Student: The target is a BolA/IbaG family iron-sulfur metabolism protein from Buchnera aphidicola. Its site mixes charged side chains, which like water, with nonpolar ones, which avoid it. How does a nanobody accommodate both?

Target sequence: MIIESIKNLLKNSLSLKKVKVKGDNYYIEIIAIDDIFQNKSEVEKQKMIYSKLMDYISNKTIHSVSIKTYSLKEWENNKKLLLKNQ

Starting nanobody: EVQLQASGGGLVQPGGSLRLSCAASGISVDFFDMSWYRQAPGKQREVVATIMVFGDTVYQDSVEGRFTISRDMAKNTVYLQMNSLKPEDTAVYFCNALSTFRGRRNYWGQGTQVTVSS

Computed backbone of the complex, before any changes:
């Protein structure tokens, strides 16, 4: 399955602590958590993921990708915001 | 289309237990932040518990230790186990799904009434 292949590629090539991949051959959504994203701009974080998917994109195996990345600290802050925004 | 079907409410005595269910269709519950909210008469709706996409759980202080949020991916359902119920837990309970993408869309289910009274 392409979804599982992408997940394994990202986990293996970037050693990500947590990754989820959803979608189909046309549109892929990725959520990833790791400290390699700490102190990086959104553009830099996008490029880190996107660069690993270039073969899939260039050979038209997938059409587009939406990527959401968090450092561990950002993920912990996200949990706190859920409570505060009650 | 996205549907969230909440059920399991009822009348229970103080100290009792209830288990709420939120059956989802049109989304996968493990790819959304799934929450239970409640609204008591004359009060604002408040978040009670959330299970985040990677499984982290977050609870309002007043329910922590008494309520447990969980999910069953095979049934695409989120649960709220409510133990040691108090009269102050009386409210309409709503299931909510929050997307992590695409403008942070919220999906809401219909409420289920929980009444804690002797």
């Amino acid at each position: 399955m392409i979804i599982e292949s992408i997940k394994n590629l990202l986990k293996n090539s970037l050693s990500l602590k947590k990754v989820k991949v959803k979608g189909d051959n046309y549109y892929i959504e990725i959520i990833a958590i790791d400290d390699i994203f700490q102190n990086k701009s959104e553009v830099e974080k996008q490029k880190m993921i996107y660069s690993k998917l270039m073969d899939y994109i260039s050979n038209k195996t997938i059409h587009s990708v939406s990527i959401k990345t968090y450092s561990l600290k950002e993920w912990e802050n996200n949990k706190k915001l859920l409570l505060k925004n009650q | 289309e996205v549907q969230l079907q909440a059920s399991g409410g009822g009348l229970v005595q103080p100290g009792g237990s209830l288990r709420l269910s939120c059956a989802a269709s049109g989304i996968s519950v493990d790819f959304f932040d799934m929450s239970w909210y409640r609204q008591a008469p004359g009060k604002q709706r408040e978040v009670v518990a959330t299970i985040m996409v990677f499984g982290d759980t977050v609870y309002q202080d007043s329910v922590e230790g008494r309520f447990t949020i969980s999910r069953d991916m095979a049934k695409n359902t989120v649960y709220l186990q409510m133990n040691s119920l108090k009269p102050e837990d009386t409210a309409v309970y709503f299931c909510n799904a929050l997307s992590t993408f695409r403008g942070r869309r919220n999906y809401w289910g219909q409420g289920t009434q929980v009444t804690v009274s002797s």

Tutor: We can follow changes to the binder, comparing each candidate with the running best, initially the starting design. All structures and outcomes here are computed, and none is measured. Numbering runs sequentially along each chain, not by an antibody scheme.

Student: What do F54M, Y59T and F101Y do?

Tutor: The candidate ranks far lower. In the starting binder, F54 in CDR2 lies among target I31, I33, W75 and the K18 to K20 strand. F101 in CDR3 covers target E29, I31 and S66 to K68, while Y59 grazes target L83. The variant has no reliable pose, so disrupted aromatic packing is only a possible cause.

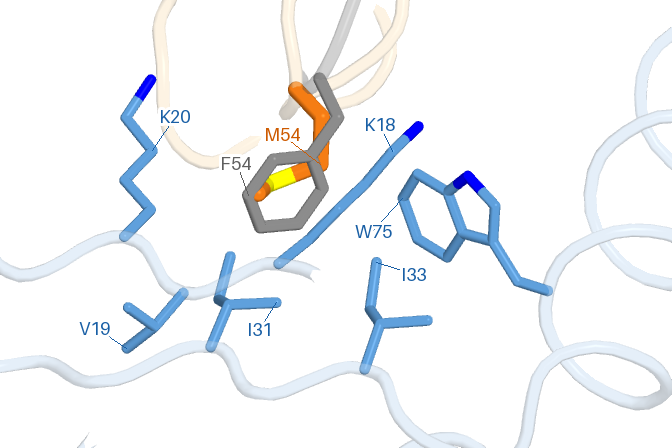
F54M beside target I31, I33 and W75, with the old side chain gray, the new orange and target residues blue. Each close-up shows one of several predicted models, with close polar atoms joined by dashes; only those that persist from model to model count as bonds in the text.

Student: What about M52D with F101E?

Tutor: The calculation strongly disfavors them and leaves the pose uncertain. Binder M52 originally rests against W75, N78, K79 and L82 on a target helix. Both changes put charge where nonpolar side chains pack, and stripping water from a carboxylate is probably costly, even near lysines.

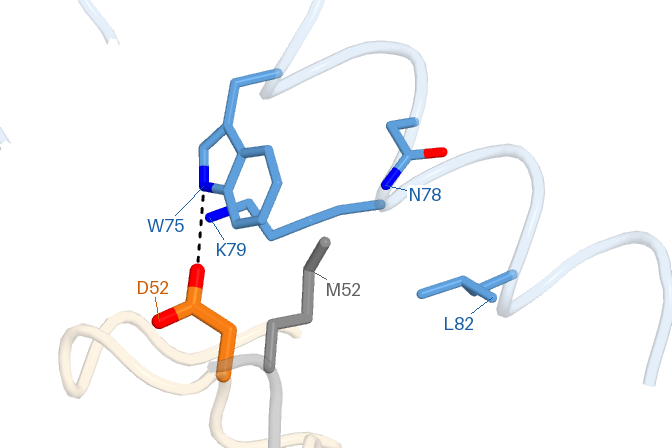
M52D beside target W75, N78, K79 and L82.

Student: And F54L with Y59F?

Tutor: This pair comes out behind, without a dependable pose. Leucine stays nonpolar but may fill the space beside target I31 and W75 less well than a flat ring. The hydroxyl lost at binder position 59 could also matter.

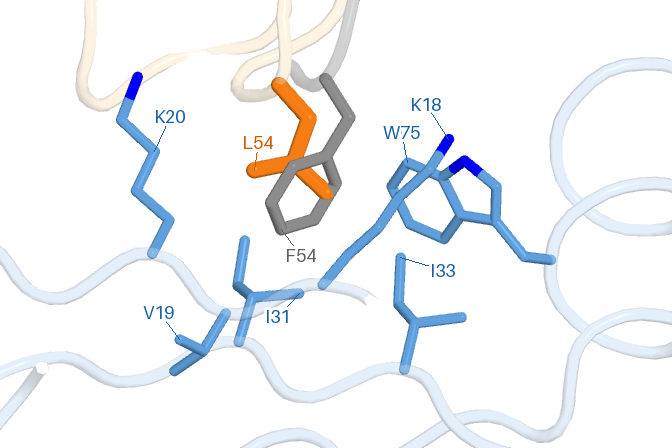
F54L near target K20, I31, I33 and W75.

Student: How do T50I and V53I fare?

Tutor: The modelled interface improves, and both carry forward. Binder T50 only skims target L82, whereas I50 packs against it. Binder I53 keeps valine's contact with target I31 and also reaches K20. Extra hydrocarbon plausibly fills space, since even lysine has a nonpolar stem. Elsewhere, binder T100 gains a backbone hydrogen bond to target K68, while binder F31 and M52 lose some packing. Neither change earns credit alone.

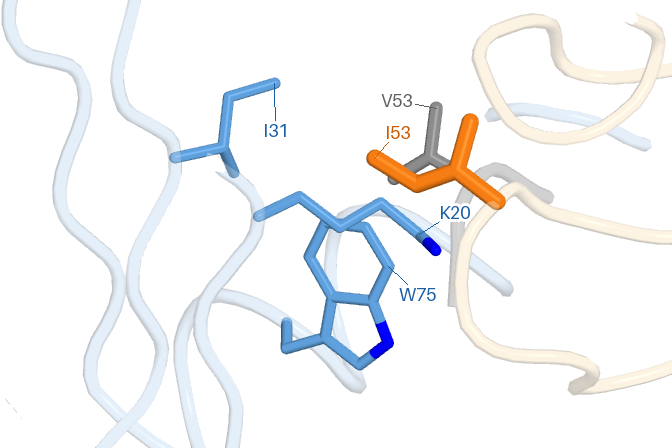
V53I beside target K20, I31 and W75.

Student: What happens with D30N, D33S and R102Y?

Tutor: They fall far behind in the prediction, and the pose shifts. Binder position 30 trades its salt bridge with target K20 for a hydrogen bond to K22, and position 33 loses its faint touch on target L82. Binder Y102 stays against target Y27 but hydrogen-bonds to D24, where arginine bonds to Y27 and E29. Binder F31 and I53 also leave target K20, suggesting that a useful anchor is lost.

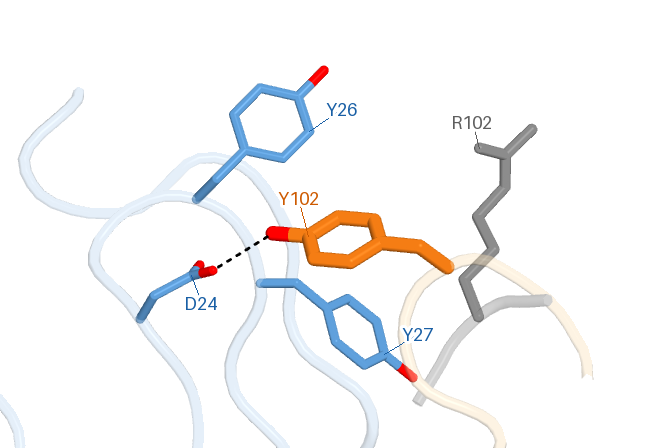
R102Y near target D24, Y26 and Y27, with the old binder laid onto the new pose.

Student: How about D33M, I50L and I53G?

Tutor: That candidate ranks much lower and cannot be placed reliably. Glycine removes the side chain that meets target K20 and I31, and may loosen CDR2. The other changes reshape the surface facing target L82, so the cause stays unresolved.

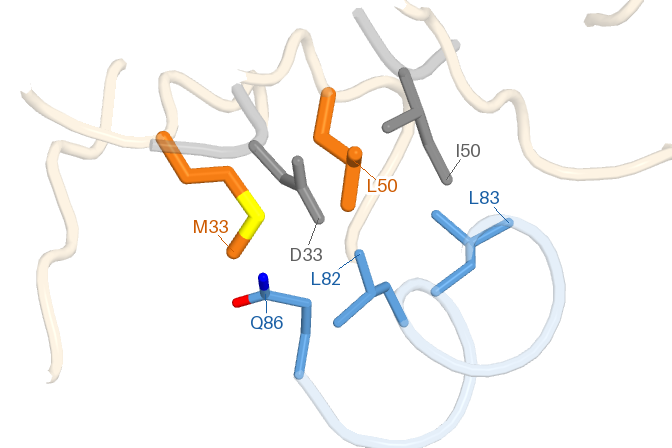
I50L and D33M near target L82, L83 and Q86.

Student: What follows from V58D and R102L?

Tutor: The modelled interface deteriorates sharply, leaving no trustworthy pose. Binder V58 lies against target K79 and L83, where aspartate may sacrifice nonpolar packing. Leucine at binder position 102 also lacks arginine's capacity for a side-chain hydrogen bond to target Y27.

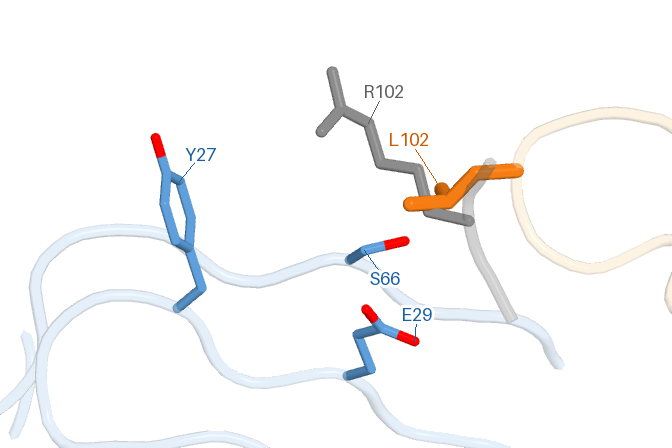
R102L near target Y27, E29 and S66.

Student: And D30E, F54Y and F101E?

Tutor: They are heavily disfavored, with no settled pose. The acid paired with target K20 grows longer, binder ring 54 gains a hydroxyl, and a carboxylate replaces the ring beside target E29 and I31. Repulsion from target E29 is one plausible contributor.

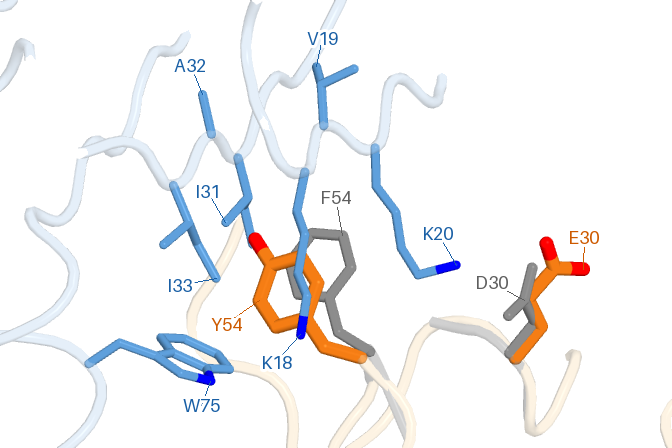
F54Y and D30E near target K20, I33 and W75, with the variant laid onto the earlier pose.

Student: Where do D56E, Y59R and F101Y land?

Tutor: Lower than the running best. Binder E56 keeps aspartate's links to target W75 and K79 and adds a salt bridge to K18, though it remains near the like-charged E76. Binder R59 makes no steady contact, and ring 101 moves from target K22 and E29 toward Y70 and W75. Backbone hydrogen bonds to target K68 and E29 disappear, which may outweigh the added contacts.

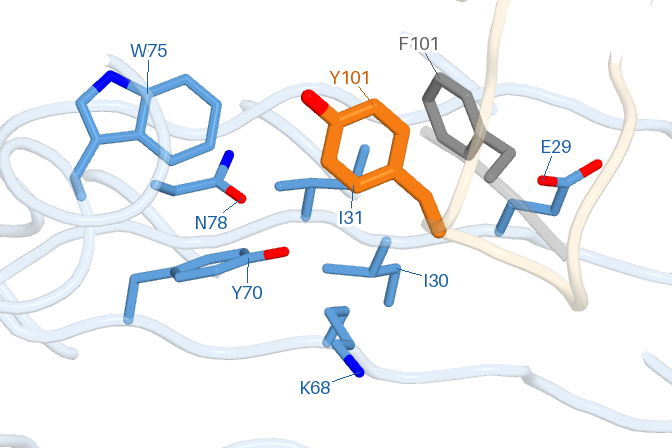
F101Y among target E29, I31, Y70 and W75.

Student: What is the effect of F31L with T100N?

Tutor: The calculation disfavors it. Binder L31 still lies against target K20, but meets K22 through a backbone hydrogen bond instead of packing. Binder N100 loses threonine's backbone bond to target K68, and binder F101 slides off target I31 toward G23 and Y27. A displaced CDR3 may be the cost.

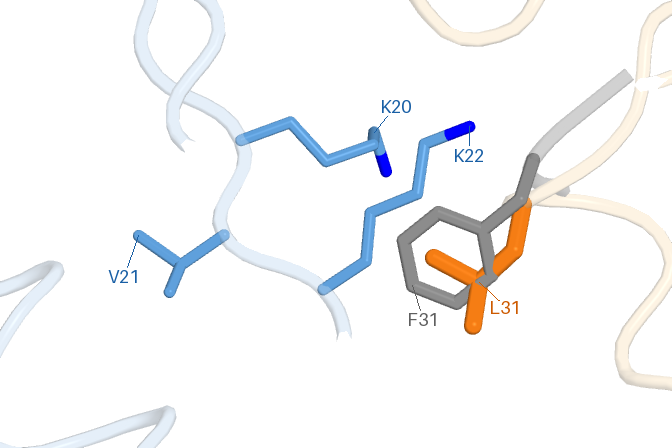
F31L beside target K20, V21 and K22.

Student: And D30L with F101T?

Tutor: They come out far behind, and the placement is uncertain. Leucine cannot form the salt bridge to target K20, and threonine offers much less surface than phenylalanine to target K22, E29 and I31. Either loss could matter.

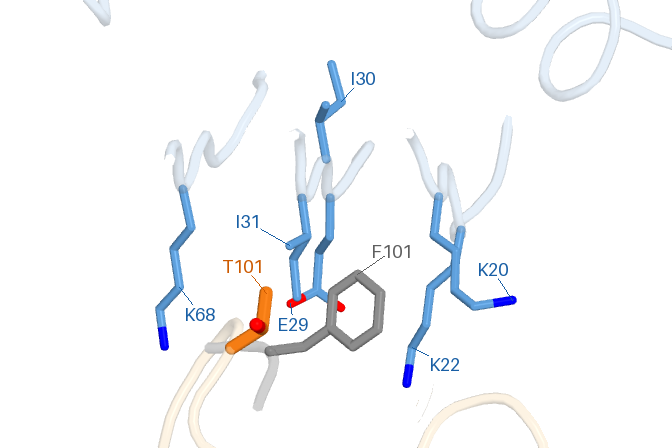
F101T near target K22, E29 and I31, with the variant laid onto the earlier pose.

Student: How do I53F and F54Q compare?

Tutor: They rank far lower, with no credible pose to inspect. A ring at binder position 53 may crowd target K20 and I31, while glutamine brings a polar amide to the largely nonpolar patch around target I33 and W75.

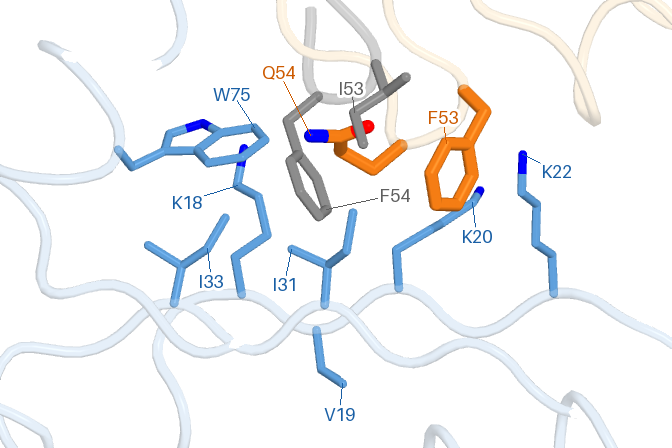
F54Q and I53F near target K20, I31, I33 and W75.

Student: What about F31A, F54I and D56N?

Tutor: The modelled interface deteriorates greatly, and the new contacts cannot be trusted. Alanine removes the ring lying on target K20 and K22, isoleucine alters the shape facing target W75, and asparagine gives up the charge that pairs with target K79. Their effects cannot be separated.

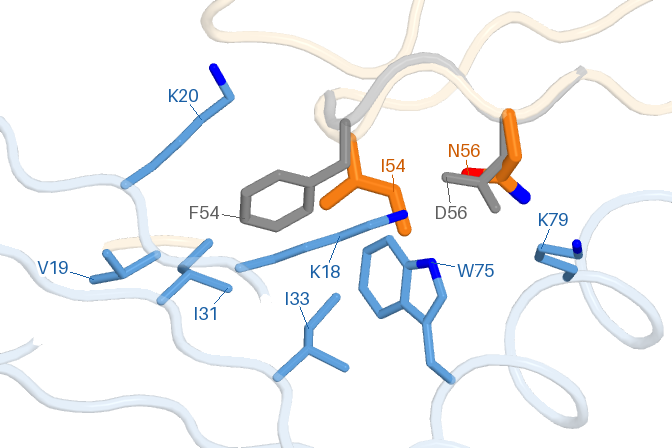
F54I and D56N near target I31, W75 and K79, with the variant laid onto the earlier pose.

Student: And F54Y with D56N?

Tutor: This pair is strongly disfavored and has no dependable pose. Tyrosine keeps the ring, but its hydroxyl may lack a partner near target I31 and I33. Losing the salt bridge to target K79 could equally contribute.

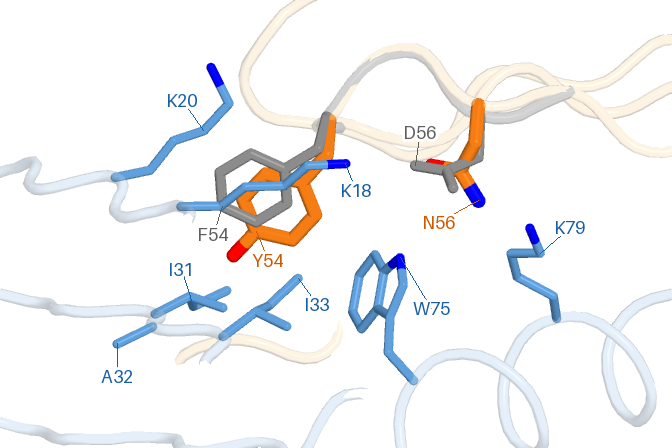
F54Y and D56N near target I33, W75 and K79, with the variant laid onto the earlier pose.

Student: What do D30N and F101L give?

Tutor: A candidate that ranks lower. Binder N30 hydrogen-bonds to target K20 in place of the salt bridge. Binder L101 touches target E29 and K68 but leaves K22 and I31, and CDR3 loses its backbone bonds to target K68 and E29. These conservative changes seem to preserve only part of each job.

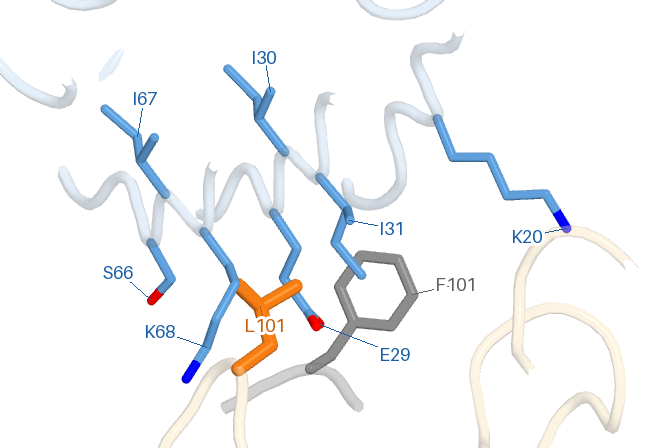
F101L near target E29, I31 and K68.

Student: How does F31E with D33P do?

Tutor: It comes out ahead in the prediction and becomes the running best. Binder E31 replaces the ring's packing against target K20 and K22 with a backbone hydrogen bond to K22. Binder P33 settles against target L82, which aspartate only brushes, and binder I50 reaches target L83. Proline may suit that nonpolar neighbor and stiffen CDR1, though its effect is not isolated. The gain comes despite binder F101 leaving target K22 and I31, and R102 losing its backbone bond to target E29.

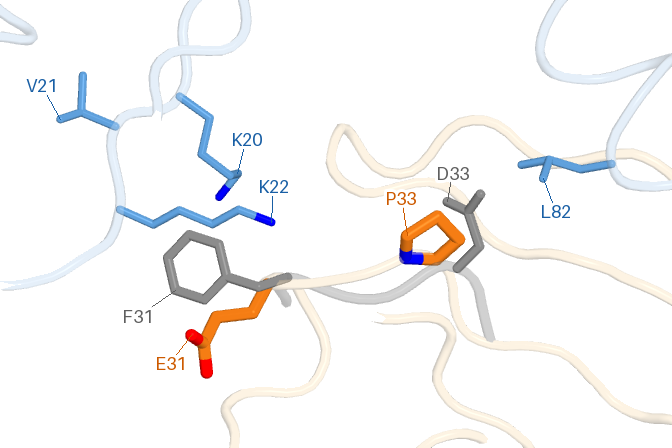
F31E and D33P with target K20, V21, K22 and L82.

Student: What about S99G, R102F and R104D?

Tutor: The calculation favors them, and all are kept. Binder R102 lies against target Y27, whereas F102 nestles among target K20, K22, E29 and I31. Binder E31 now forms a salt bridge with target K22. Binder position 99 has no steady contact before or after, and D104 drops arginine's light touch on target L82 and Q86. The ring's new packing is a plausible explanation, but altered loop flexibility or reduced positive charge could also help.

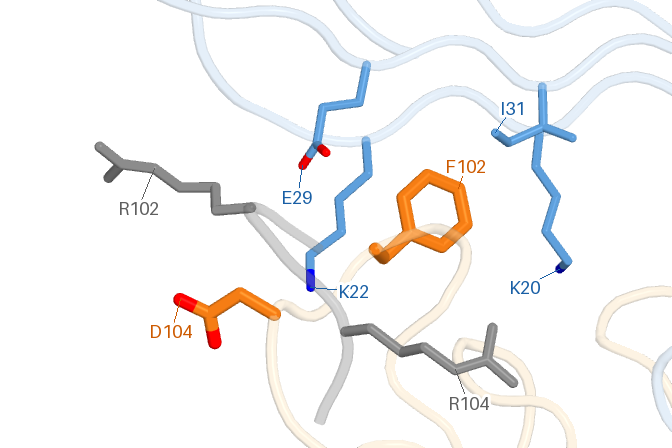
R102F and R104D with target K20, K22, E29 and I31, with the old binder laid onto the new pose.

Student: And I50V with F102Y?

Tutor: The modelled interface deteriorates. The shorter binder V50 scarcely reaches target L82 and L83, and binder Y102 keeps target K22, E29 and I31 but loses K20. Binder E31 also loses its salt bridge, and P33 its packing against target L82. Small differences in side chains apparently spread to their neighbors.

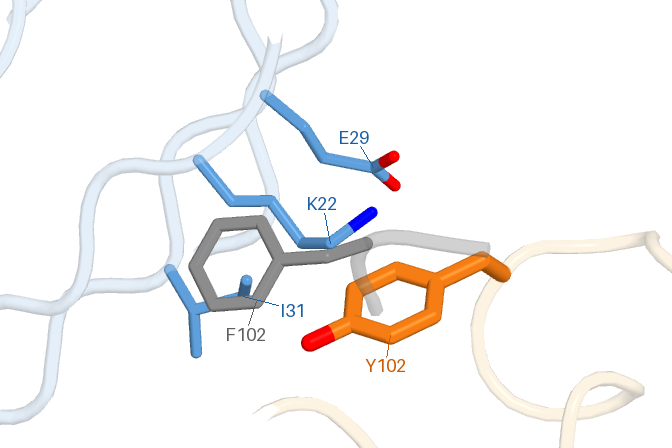
F102Y near target K22, E29 and I31, with the old binder laid onto the new pose.

Student: Which design is best overall?

Tutor: The one carrying F31E, D33P, T50I, V53I, S99G, R102F and R104D. It ranks far higher than the start, although its predicted interface is only moderately confident.

Final sequence: EVQLQASGGGLVQPGGSLRLSCAASGISVDEFPMSWYRQAPGKQREVVAIIMIFGDTVYQDSVEGRFTISRDMAKNTVYLQMNSLKPEDTAVYFCNALGTFFGDRNYWGQGTQVTVSS

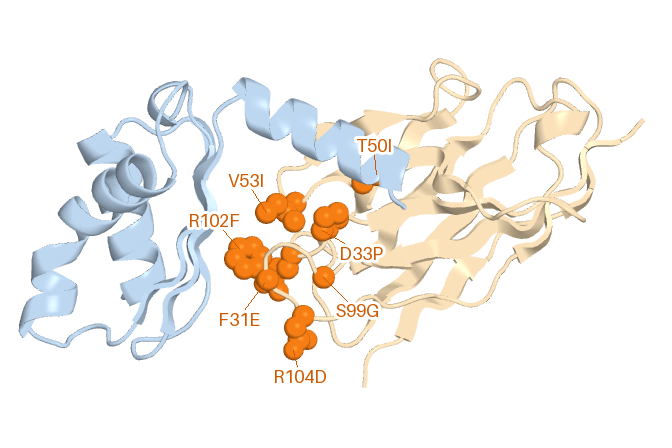
The final complex, with the target pale blue, the binder pale orange and side chains that differ from the start as orange spheres.

Student: So what does this target want from a binder?

Tutor: The predictions favor a nonpolar core bordered by acids. On the target strands and neighboring W75, they favor binder F54, F101 and F102, together with I53, all meeting target I31. Along the target helix bearing K79, L82 and L83, they favor nonpolar side chains such as binder P33, I50, M52 and V58. Binder D30, E31 and D56 pair with target K20, K22 and K79, respectively.

Because the changes come in groups, rules for single positions remain inferences. Still, every candidate replacing binder D30, F54, D56 or F101 falls behind. The predictions favor keeping those residues, and avoiding acids at binder packing positions 52, 58 and 101, smaller side chains at 50 and 53, and hydroxyls on the core phenylalanines.